# Reviewing a minibinder for ATP synthase subunit delta

The binder covers a surface of ATP synthase subunit delta, from a Magnetococcales bacterium, formed by two helices and the strands and loops beside them. Much of this surface is hydrophobic, with basic side chains along its edges. Every structure and binding outcome here is computed, and none is measured.

Target sequence: MHSSTLAKRYASALADLAQDRSLLQKIGEDLRGFLSVLAATPEWRALVNNPTISREKQSKVVDVFLAKVETDPLTISFLKLLIQKRRMILIDDVVTAYTRIEEEHSGVITVRVSAPKPLIKAHEERLIKTLSTSTGKEVHLDFELDPELLGGMIVRIGSVMMDYSVRGQLNRLKAQLRG

Starting binder, 75 residues: DSNLSKEERLKKLHPIFKKLNEAESKQMLKDAKEKGGSEEEIKELEKFLKMPMDLLEVFYIIELDWVRAEEAANQ

Co-folded model of the target and the binder:
């Protein structure tokens, strides 16, 4: 929980800076490229995540990555910030969170739907059509089965949650009657 | 009502939830105007508030399908 929340904060801050510089996609590509190198080189992953290794040595691993690809200075600064804070262990979660932010700004969005029962293909097509028409974007549905929902559905788009569950709507109706 | 079938309850709840969501949308617009939102910000909010109503209708259709399939399976 703590690491996922912290990773999202790092990703959001980086995305805001990248957006201001029209680099959102480029920074995302840089981050994913760095992860690919770490995945291909387990000894580098171990080195950047080991707190007994000096920050200087960890920074040299980043420099070696930079020598292999054309990397934006913002990505360089960000990776070195993670090294300074001893938070490189978060890099996978940061890149995952950053990629979701990229999707929100592209022509494709991921919409998470929680429902008490599975959707058949016709249901998915109807939801995708409605959501695409409303958002003006191509929609990828990420379905989650939640049997504890007694009725209705919950929709999440990025940080926005729309609660159309029967329980959620009855609770809002009750609150509205109070004023 | 506890004596109603699941389909009957869903059919009775749908117009109530529709009115609830319409009232919530109306209140959100009123609050935005009172906080001094620009006309452009108000227009964007109006466009956004159409999505909840469209989704509510789609979810109603899906829930009807689920209830009817469940009845067929349960005898």
């Amino acid at each position: 929980m703590h690491s996922s929340t912290l990773a999202k904060r790092y990703a959001s801050a980086l995305a805001d800076l990248a957006q201001d510089r029209s680099l959102l996609q480029k920074i995302g590509e840089d981050l994913r490229g760095f992860l690919s190198v770490l995945a291909a080189t387990p000894e580098w992953r171990a080195l950047v995540n080991n707190p007994t290794i000096s920050r200087e040595k960890q920074s040299k691993v980043v420099d070696v990555f930079l020598a292999k690809v054309e990397t934006d200075p913002l990505t360089i600064s960000f990776l070195k910030l993670l090294i300074q804070k001893r938070r490189m262990i978060l890099i996978d979660d940061v890149v995952t969170a950053y990629t979701r932010i990229e999707e929100e700004h592209s022509g494709v969005i991921t919409v998470r739907v929680s429902a008490p029962k599975p959707l058949i293909k016709a249901h998915e097509e109807r939801l995708i059509k409605t959501l695409s028409t409303s958002t003006g974007k191509e929609v990828h549905l990420d379905f989650e089965l939640d049997p504890e929902l007694l009725g209705g559905m919950i929709v999440r788009i990025g940080s926005v949650m729309m609660d159309y569950s029967v329980r959620g709507q009855l609770n809002r109706l009750k609150a509205q009657l109070r004023g | 009502d506890s004596n109603l079938s699941k389909e009957e309850r869903l059919k009775k709840l749908h117009p109530i939830f529709k009115k609830l969501n319409e009232a919530e949308s109306k209140q959100m617009l009123k609050d935005a105007k009172e906080k001094g939102g620009s006309e452009e910000e108000i227009k964007e909010l109006e466009k956004f508030l159409k999505m909840p109503m469209d989704l509510l209708e789609v979810f109603y259709i899906i829930e009807l399908d689920w209830v009817r399939a469940e009845e067929a399976a349960n005898q």

Residues numbered above 100 belong to the target, and lower numbers to the binder. The binder's first helix lies against Val166 to Leu173, while its second runs from Met162, past Leu127, to the loop around Lys117. Each step edits the best design so far, called the parent sequence.

## Step 1: Leu55Phe/Glu63Ile

Both edits fall in the second helix. Leu55 nestles among the target's Thr130, Leu131, Met162 and Tyr164, and Glu63 hydrogen-bonds to the backbone of Gly152. With Leu55Phe/Glu63Ile, predicted binding comes out far weaker than for the parent sequence, which stays in place.

The variant cannot be placed reliably on the target. The ring may crowd the leucine's site, and isoleucine cannot form a side-chain hydrogen bond, but the two effects are not separable here.

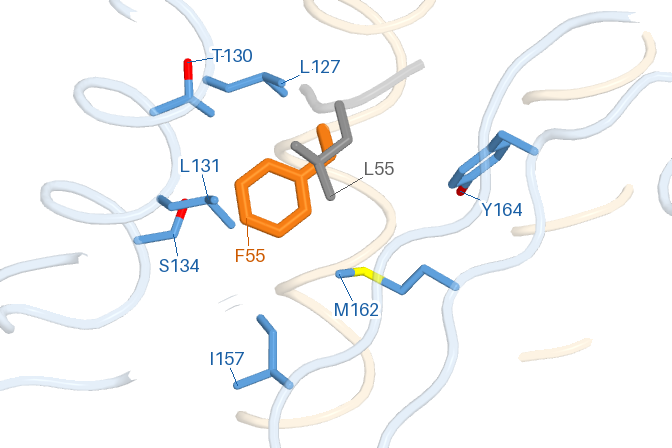
Leu55Phe near Thr130, Leu131, Met162 and Tyr164, with the old side chain gray, the new one orange and target residues blue. Throughout, dashed lines are the polar contacts of just the one model drawn; some don't hold up in repeat predictions, and the text doesn't count them.

## Step 2: Asp54His

Asp54, in the second helix, only grazes the target's Thr130 and Ser134. Predicted affinity following Asp54His, with the parent sequence as reference, is maintained, and the edit is dropped.

Histidine is just as marginal, although binder Trp66 gains contact with His123. Charge seems to matter little at this edge.

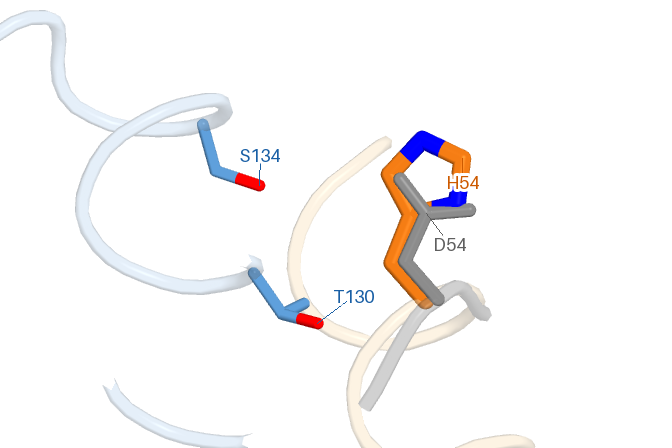
Asp54His beside the target's Thr130 and Ser134.

## Step 3: Asp54Ala/Phe59Val

The peripheral Asp54 changes together with Phe59, whose ring lies against the target's Leu127, Met153, Val155 and Tyr164. It would seem that Asp54Ala/Phe59Val leaves predicted affinity much higher, and the variant becomes the parent sequence.

Ala54 just brushes Thr130. Val59 keeps Met153 and Tyr164, gives up Leu127 and Val155, and adds Gly152. Elsewhere, the backbone of binder Pro52 gains a hydrogen bond to Tyr164 and Glu63 settles against Gly152, while Leu20 loses Leu173 and Trp66 loses Leu119. A smaller residue at 59 may let the helix seat better, though alanine's preference for helices could also contribute.

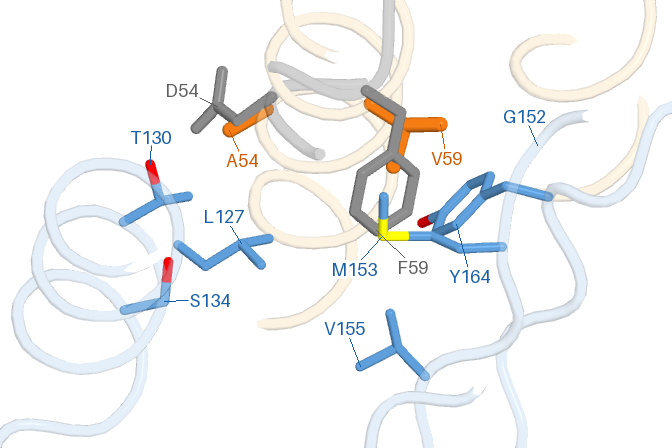
Phe59Val and Asp54Ala with the target's Leu127, Thr130, Gly152, Met153 and Tyr164.

## Step 4: Ile62Ser

Ile62, further along the same helix, fits between the target's His123, Leu127 and Met153. The Ile62Ser variant's predicted affinity decreases sharply, so the parent sequence stands.

Serine hydrogen-bonds to His123 but reaches neither Leu127 nor Met153, and binder Trp66 loses Ala115 and Pro116. The new bond and a few contacts gained elsewhere apparently cannot repay the lost hydrophobic burial.

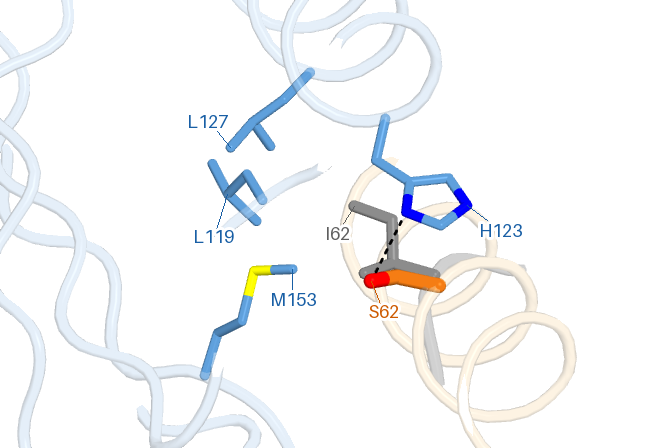
Ile62Ser among the target's Leu119, His123, Leu127 and Met153.

## Step 5: Leu13Lys/Glu63Met

Leu13, in the first helix, has only a glancing contact with the target's Leu170. Glu63 rests against Gly152 and hydrogen-bonds to its backbone. With Leu13Lys/Glu63Met, modelled binding comes out about equal to the parent sequence's, and neither edit is kept.

Lys13 skims Val166, and binder Leu20 regains Leu173. Met63 still touches Gly152 without the hydrogen bond, which suggests that this bond is dispensable.

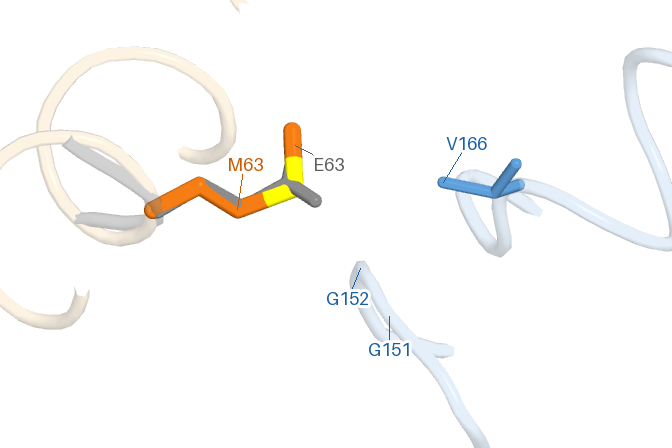
Glu63Met with the target's Gly151, Gly152 and Val166.

## Step 6: Asn21Met/Trp66Asp

Asn21, in the first helix, hydrogen-bonds to the target's Gln169. Trp66, in the second, covers Ala115, Pro116, Lys117 and Met153 and hydrogen-bonds to the Pro118 backbone. Computed affinity following Asn21Met/Trp66Asp decreases steeply against the parent sequence, and the pair is discarded.

Met21 trades its hydrogen bond for contact with Tyr164, and Asp66 retains only Lys117. Binder Phe17, Leu20 and Glu24 also lose contacts. Removing the broad indole ring is a plausible cause, but the first helix is disturbed too, so neither edit can take sole blame.

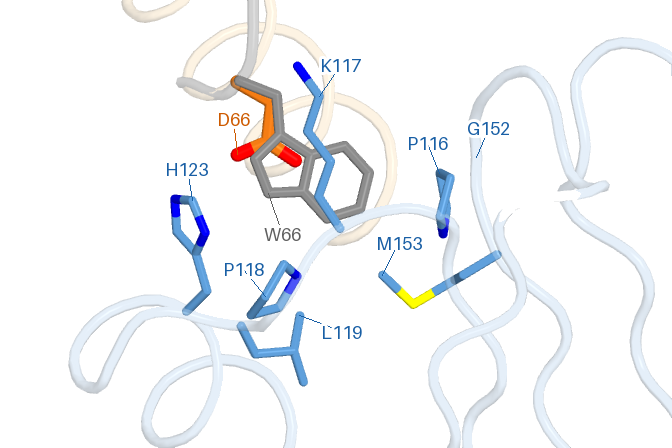
Trp66Asp near the target's Pro116, Lys117, Pro118 and Met153.

## Step 7: Lys35Ala/Val58Asp

Lys35, in the first helix, makes no lasting contact with the target. Val58, in the second, leans on Arg126, Leu127 and Thr130. It would seem that Lys35Ala/Val58Asp leaves predicted affinity higher, and both edits enter the parent sequence.

Ala35 stays clear of the target. Asp58 still touches Arg126 and Leu127, and now forms a salt bridge with Arg126 and a hydrogen bond to Thr130. Binder Leu20 also recovers Leu173. Matching a carboxylate to these polar neighbours is the likelier explanation, although it is not tested alone.

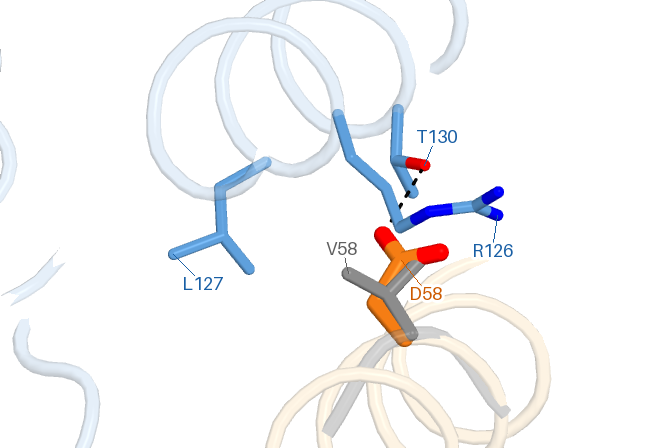
Val58Asp beside the target's Arg126, Leu127 and Thr130.

## Step 8: Phe17Met/Trp66Tyr

Phe17, in the first helix, sits against the target's Val166, Gln169 and Leu170, while Trp66 spans the stretch from Ala115 to Pro118 and touches Met153. The Phe17Met/Trp66Tyr variant's predicted affinity decreases, and the parent sequence is retained.

Met17 keeps Gln169 but shifts toward Arg172 and Leu173. Binder Leu20 loses Gln169 and Leu173, and Asn21 loses its hydrogen bond. Tyr66 keeps Lys117 and the Pro118 bond and adds His123, but leaves Ala115, Pro116 and Met153. Either replacement may fit less well than the original ring.

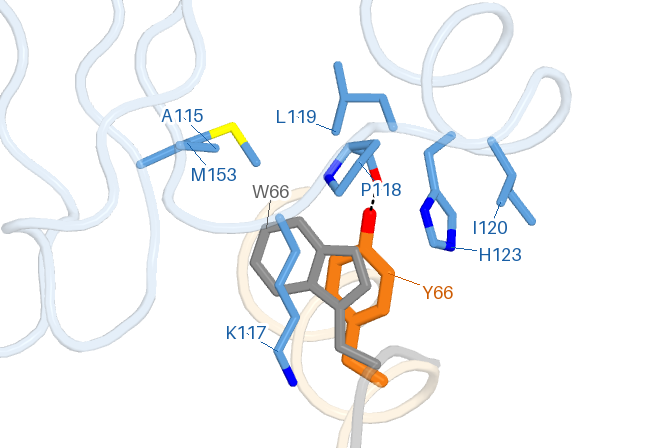
Trp66Tyr with the target's Ala115, Lys117, Pro118, His123 and Met153.

## Step 9: Leu20Val

Leu20, in the first helix, contacts the target's Gln169, Arg172 and Leu173. With Leu20Val, predicted binding comes out level with the parent sequence, which is unchanged.

Val20 exchanges Gln169 for Gln176, to which its backbone hydrogen-bonds. Binder Phe17 loses Val166, and Glu24 no longer lies snugly against Arg172. These gains and losses appear to cancel.

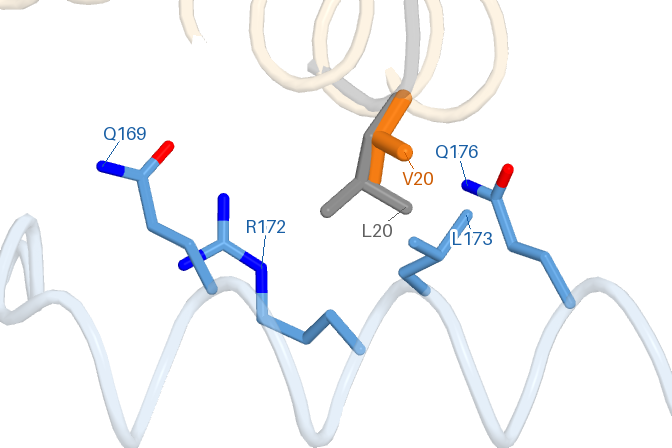
Leu20Val beside the target's Gln169, Arg172, Leu173 and Gln176.

## Step 10: Leu55Tyr

Leu55 occupies the largely hydrophobic site lined by the target's Thr130, Leu131, Met162 and Tyr164. Predicted affinity following Leu55Tyr, with the parent sequence as reference, decreases greatly, and leucine stays.

As in step 1, no trustworthy binding arrangement emerges, this time from a single edit. Both results fit a site too tight for an aromatic ring.

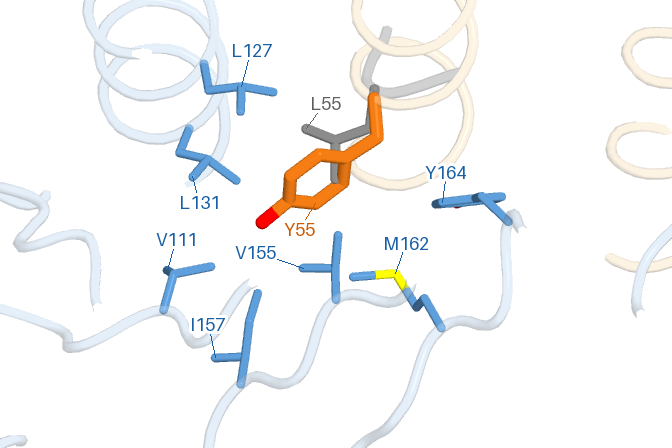
Leu55Tyr among the target's Leu127, Leu131, Val155, Ile157, Met162 and Tyr164.

## Step 11: Glu71Ala

Glu71, near the end of the second helix, has no persistent partner on the target. It would seem that Glu71Ala leaves computed affinity where it was, and the edit is not adopted.

Alanine also lies outside the interface, which probably explains the indifference.

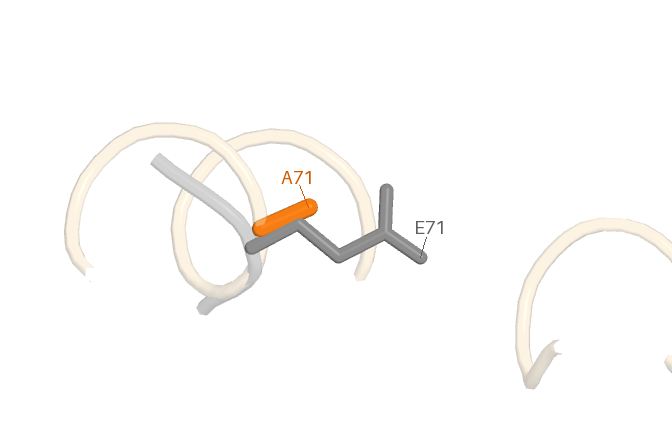
Glu71Ala, with no target residue near enough to draw.

## Step 12: Ile16Met/Leu56Arg

Ile16, in the first helix, touches the target's Leu173, and Leu56, in the second, touches Tyr164. The Ile16Met/Leu56Arg variant's predicted affinity is maintained, so the parent sequence carries on.

Both contacts survive, and Arg56 adds a hydrogen bond to Gln169. That bond may gain little because it replaces bonds to water.

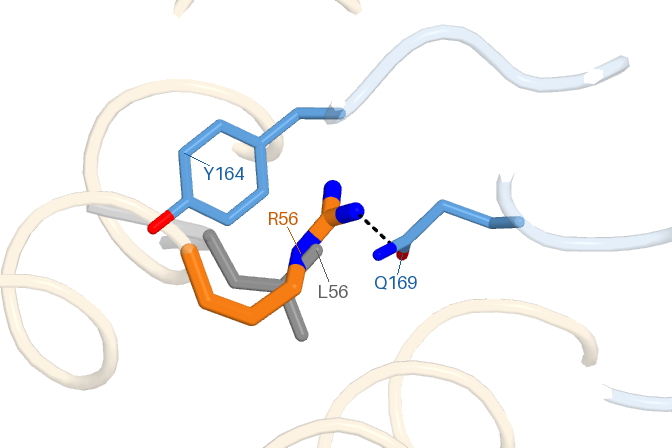
Leu56Arg beside the target's Tyr164 and Gln169.

## Step 13: Pro52Arg

Pro52, in the second helix, rests against the target's Met162, and its backbone hydrogen-bonds to Tyr164. With Pro52Arg, modelled binding comes out stronger than for the parent sequence, and the edit is carried forward.

Arginine keeps both interactions, and binder Phe48 gains contact with Val160 and Met162. Removing proline may relax the helix and bring Phe48 into reach. Charge is an unlikely explanation, since Arg52 lies close to the target's similarly charged Arg172.

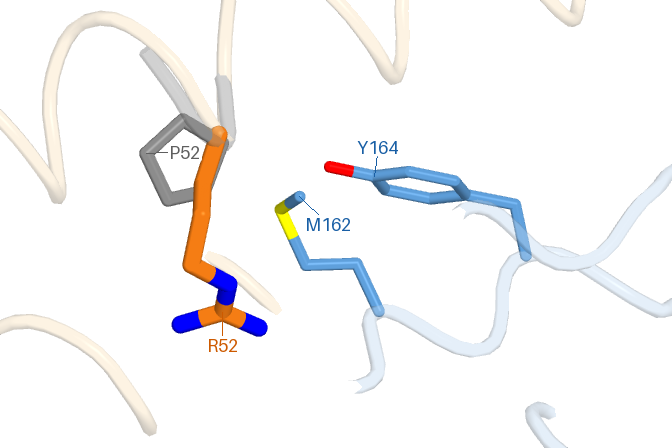
Pro52Arg next to the target's Met162 and Tyr164.

## Step 14: Glu63Thr

Glu63 still lies against the target's Gly152 and hydrogen-bonds to its backbone. Predicted affinity following Glu63Thr is maintained relative to the parent sequence, and glutamate remains.

Threonine only brushes Gly152, while binder Trp66 gains His123 and Glu24 loosens against Arg172. Together with step 5, this suggests a tolerant position, and points to Leu55Phe as the likelier problem in step 1.

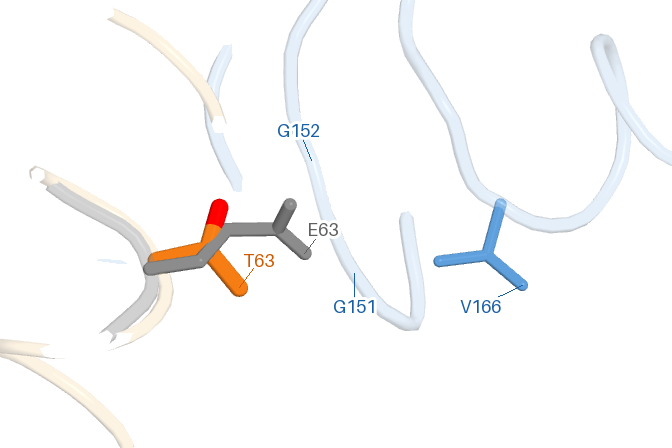
Glu63Thr with the target's Gly151, Gly152 and Val166.

## Step 15: Gly37Ala

Gly37 sits in the loop between the binder's helices, without sustained target contact. It would seem that Gly37Ala leaves expected affinity where it was, and the edit is set aside.

Alanine makes no lasting contact either. Binder Glu24 again loosens against Arg172, a shift that the local contacts do not explain.

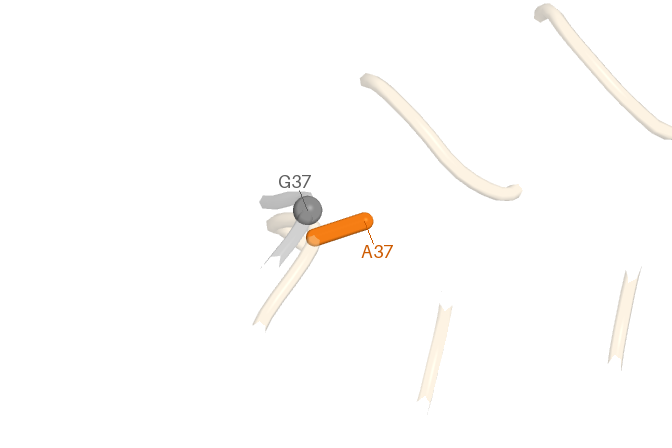
Gly37Ala, with no target residue close enough to show.

## The resulting design

The best design is the one from step 13, carrying Lys35Ala/Pro52Arg/Asp54Ala/Val58Asp/Phe59Val. Its interface is modelled with confidence, and it is predicted to bind far better than the starting binder.

Final sequence: DSNLSKEERLKKLHPIFKKLNEAESKQMLKDAKEAGGSEEEIKELEKFLKMRMALLEDVYIIELDWVRAEEAANQ

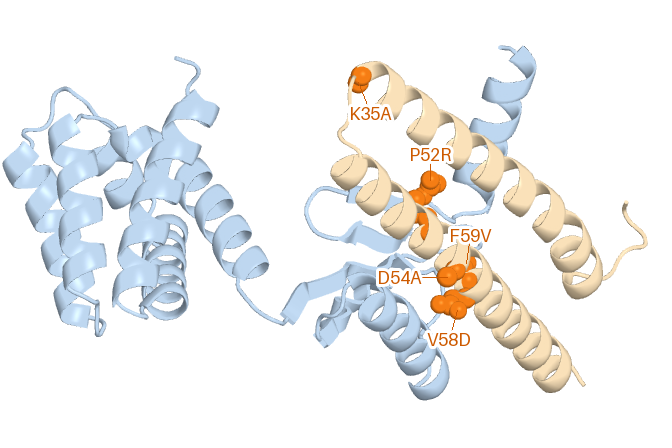
The final complex, with the target pale blue, the binder pale orange and side chains that differ from the start as orange spheres.

## What this target wants

The predictions favor a closely fitted aliphatic core on the binder's second helix: Leu55 against Leu131, Met162 and Tyr164, and Ile62 against Leu127 and Met153. They also favor the compact Val59, tested only alongside Ala54. Around this core, the preferred design has Trp66 on the Lys117 loop, Phe17 against Val166 and Leu170, and arginine in place of proline at 52, with Phe48 reaching Val160 and Met162.

Polar residues suit the edges. Asp58 pairs with Arg126 and Thr130, and Asn21 with Gln169, while the unedited Glu24 and Glu70 form salt bridges with Arg172 and Lys117. Binder positions 13, 16, 20, 37, 54, 56, 63 and 71 appear to tolerate some change.

The predictions argue against aromatic rings at 55 and a small polar residue at 62. On evidence from paired edits only, they also discourage replacing Trp66, Phe17 or Asn21.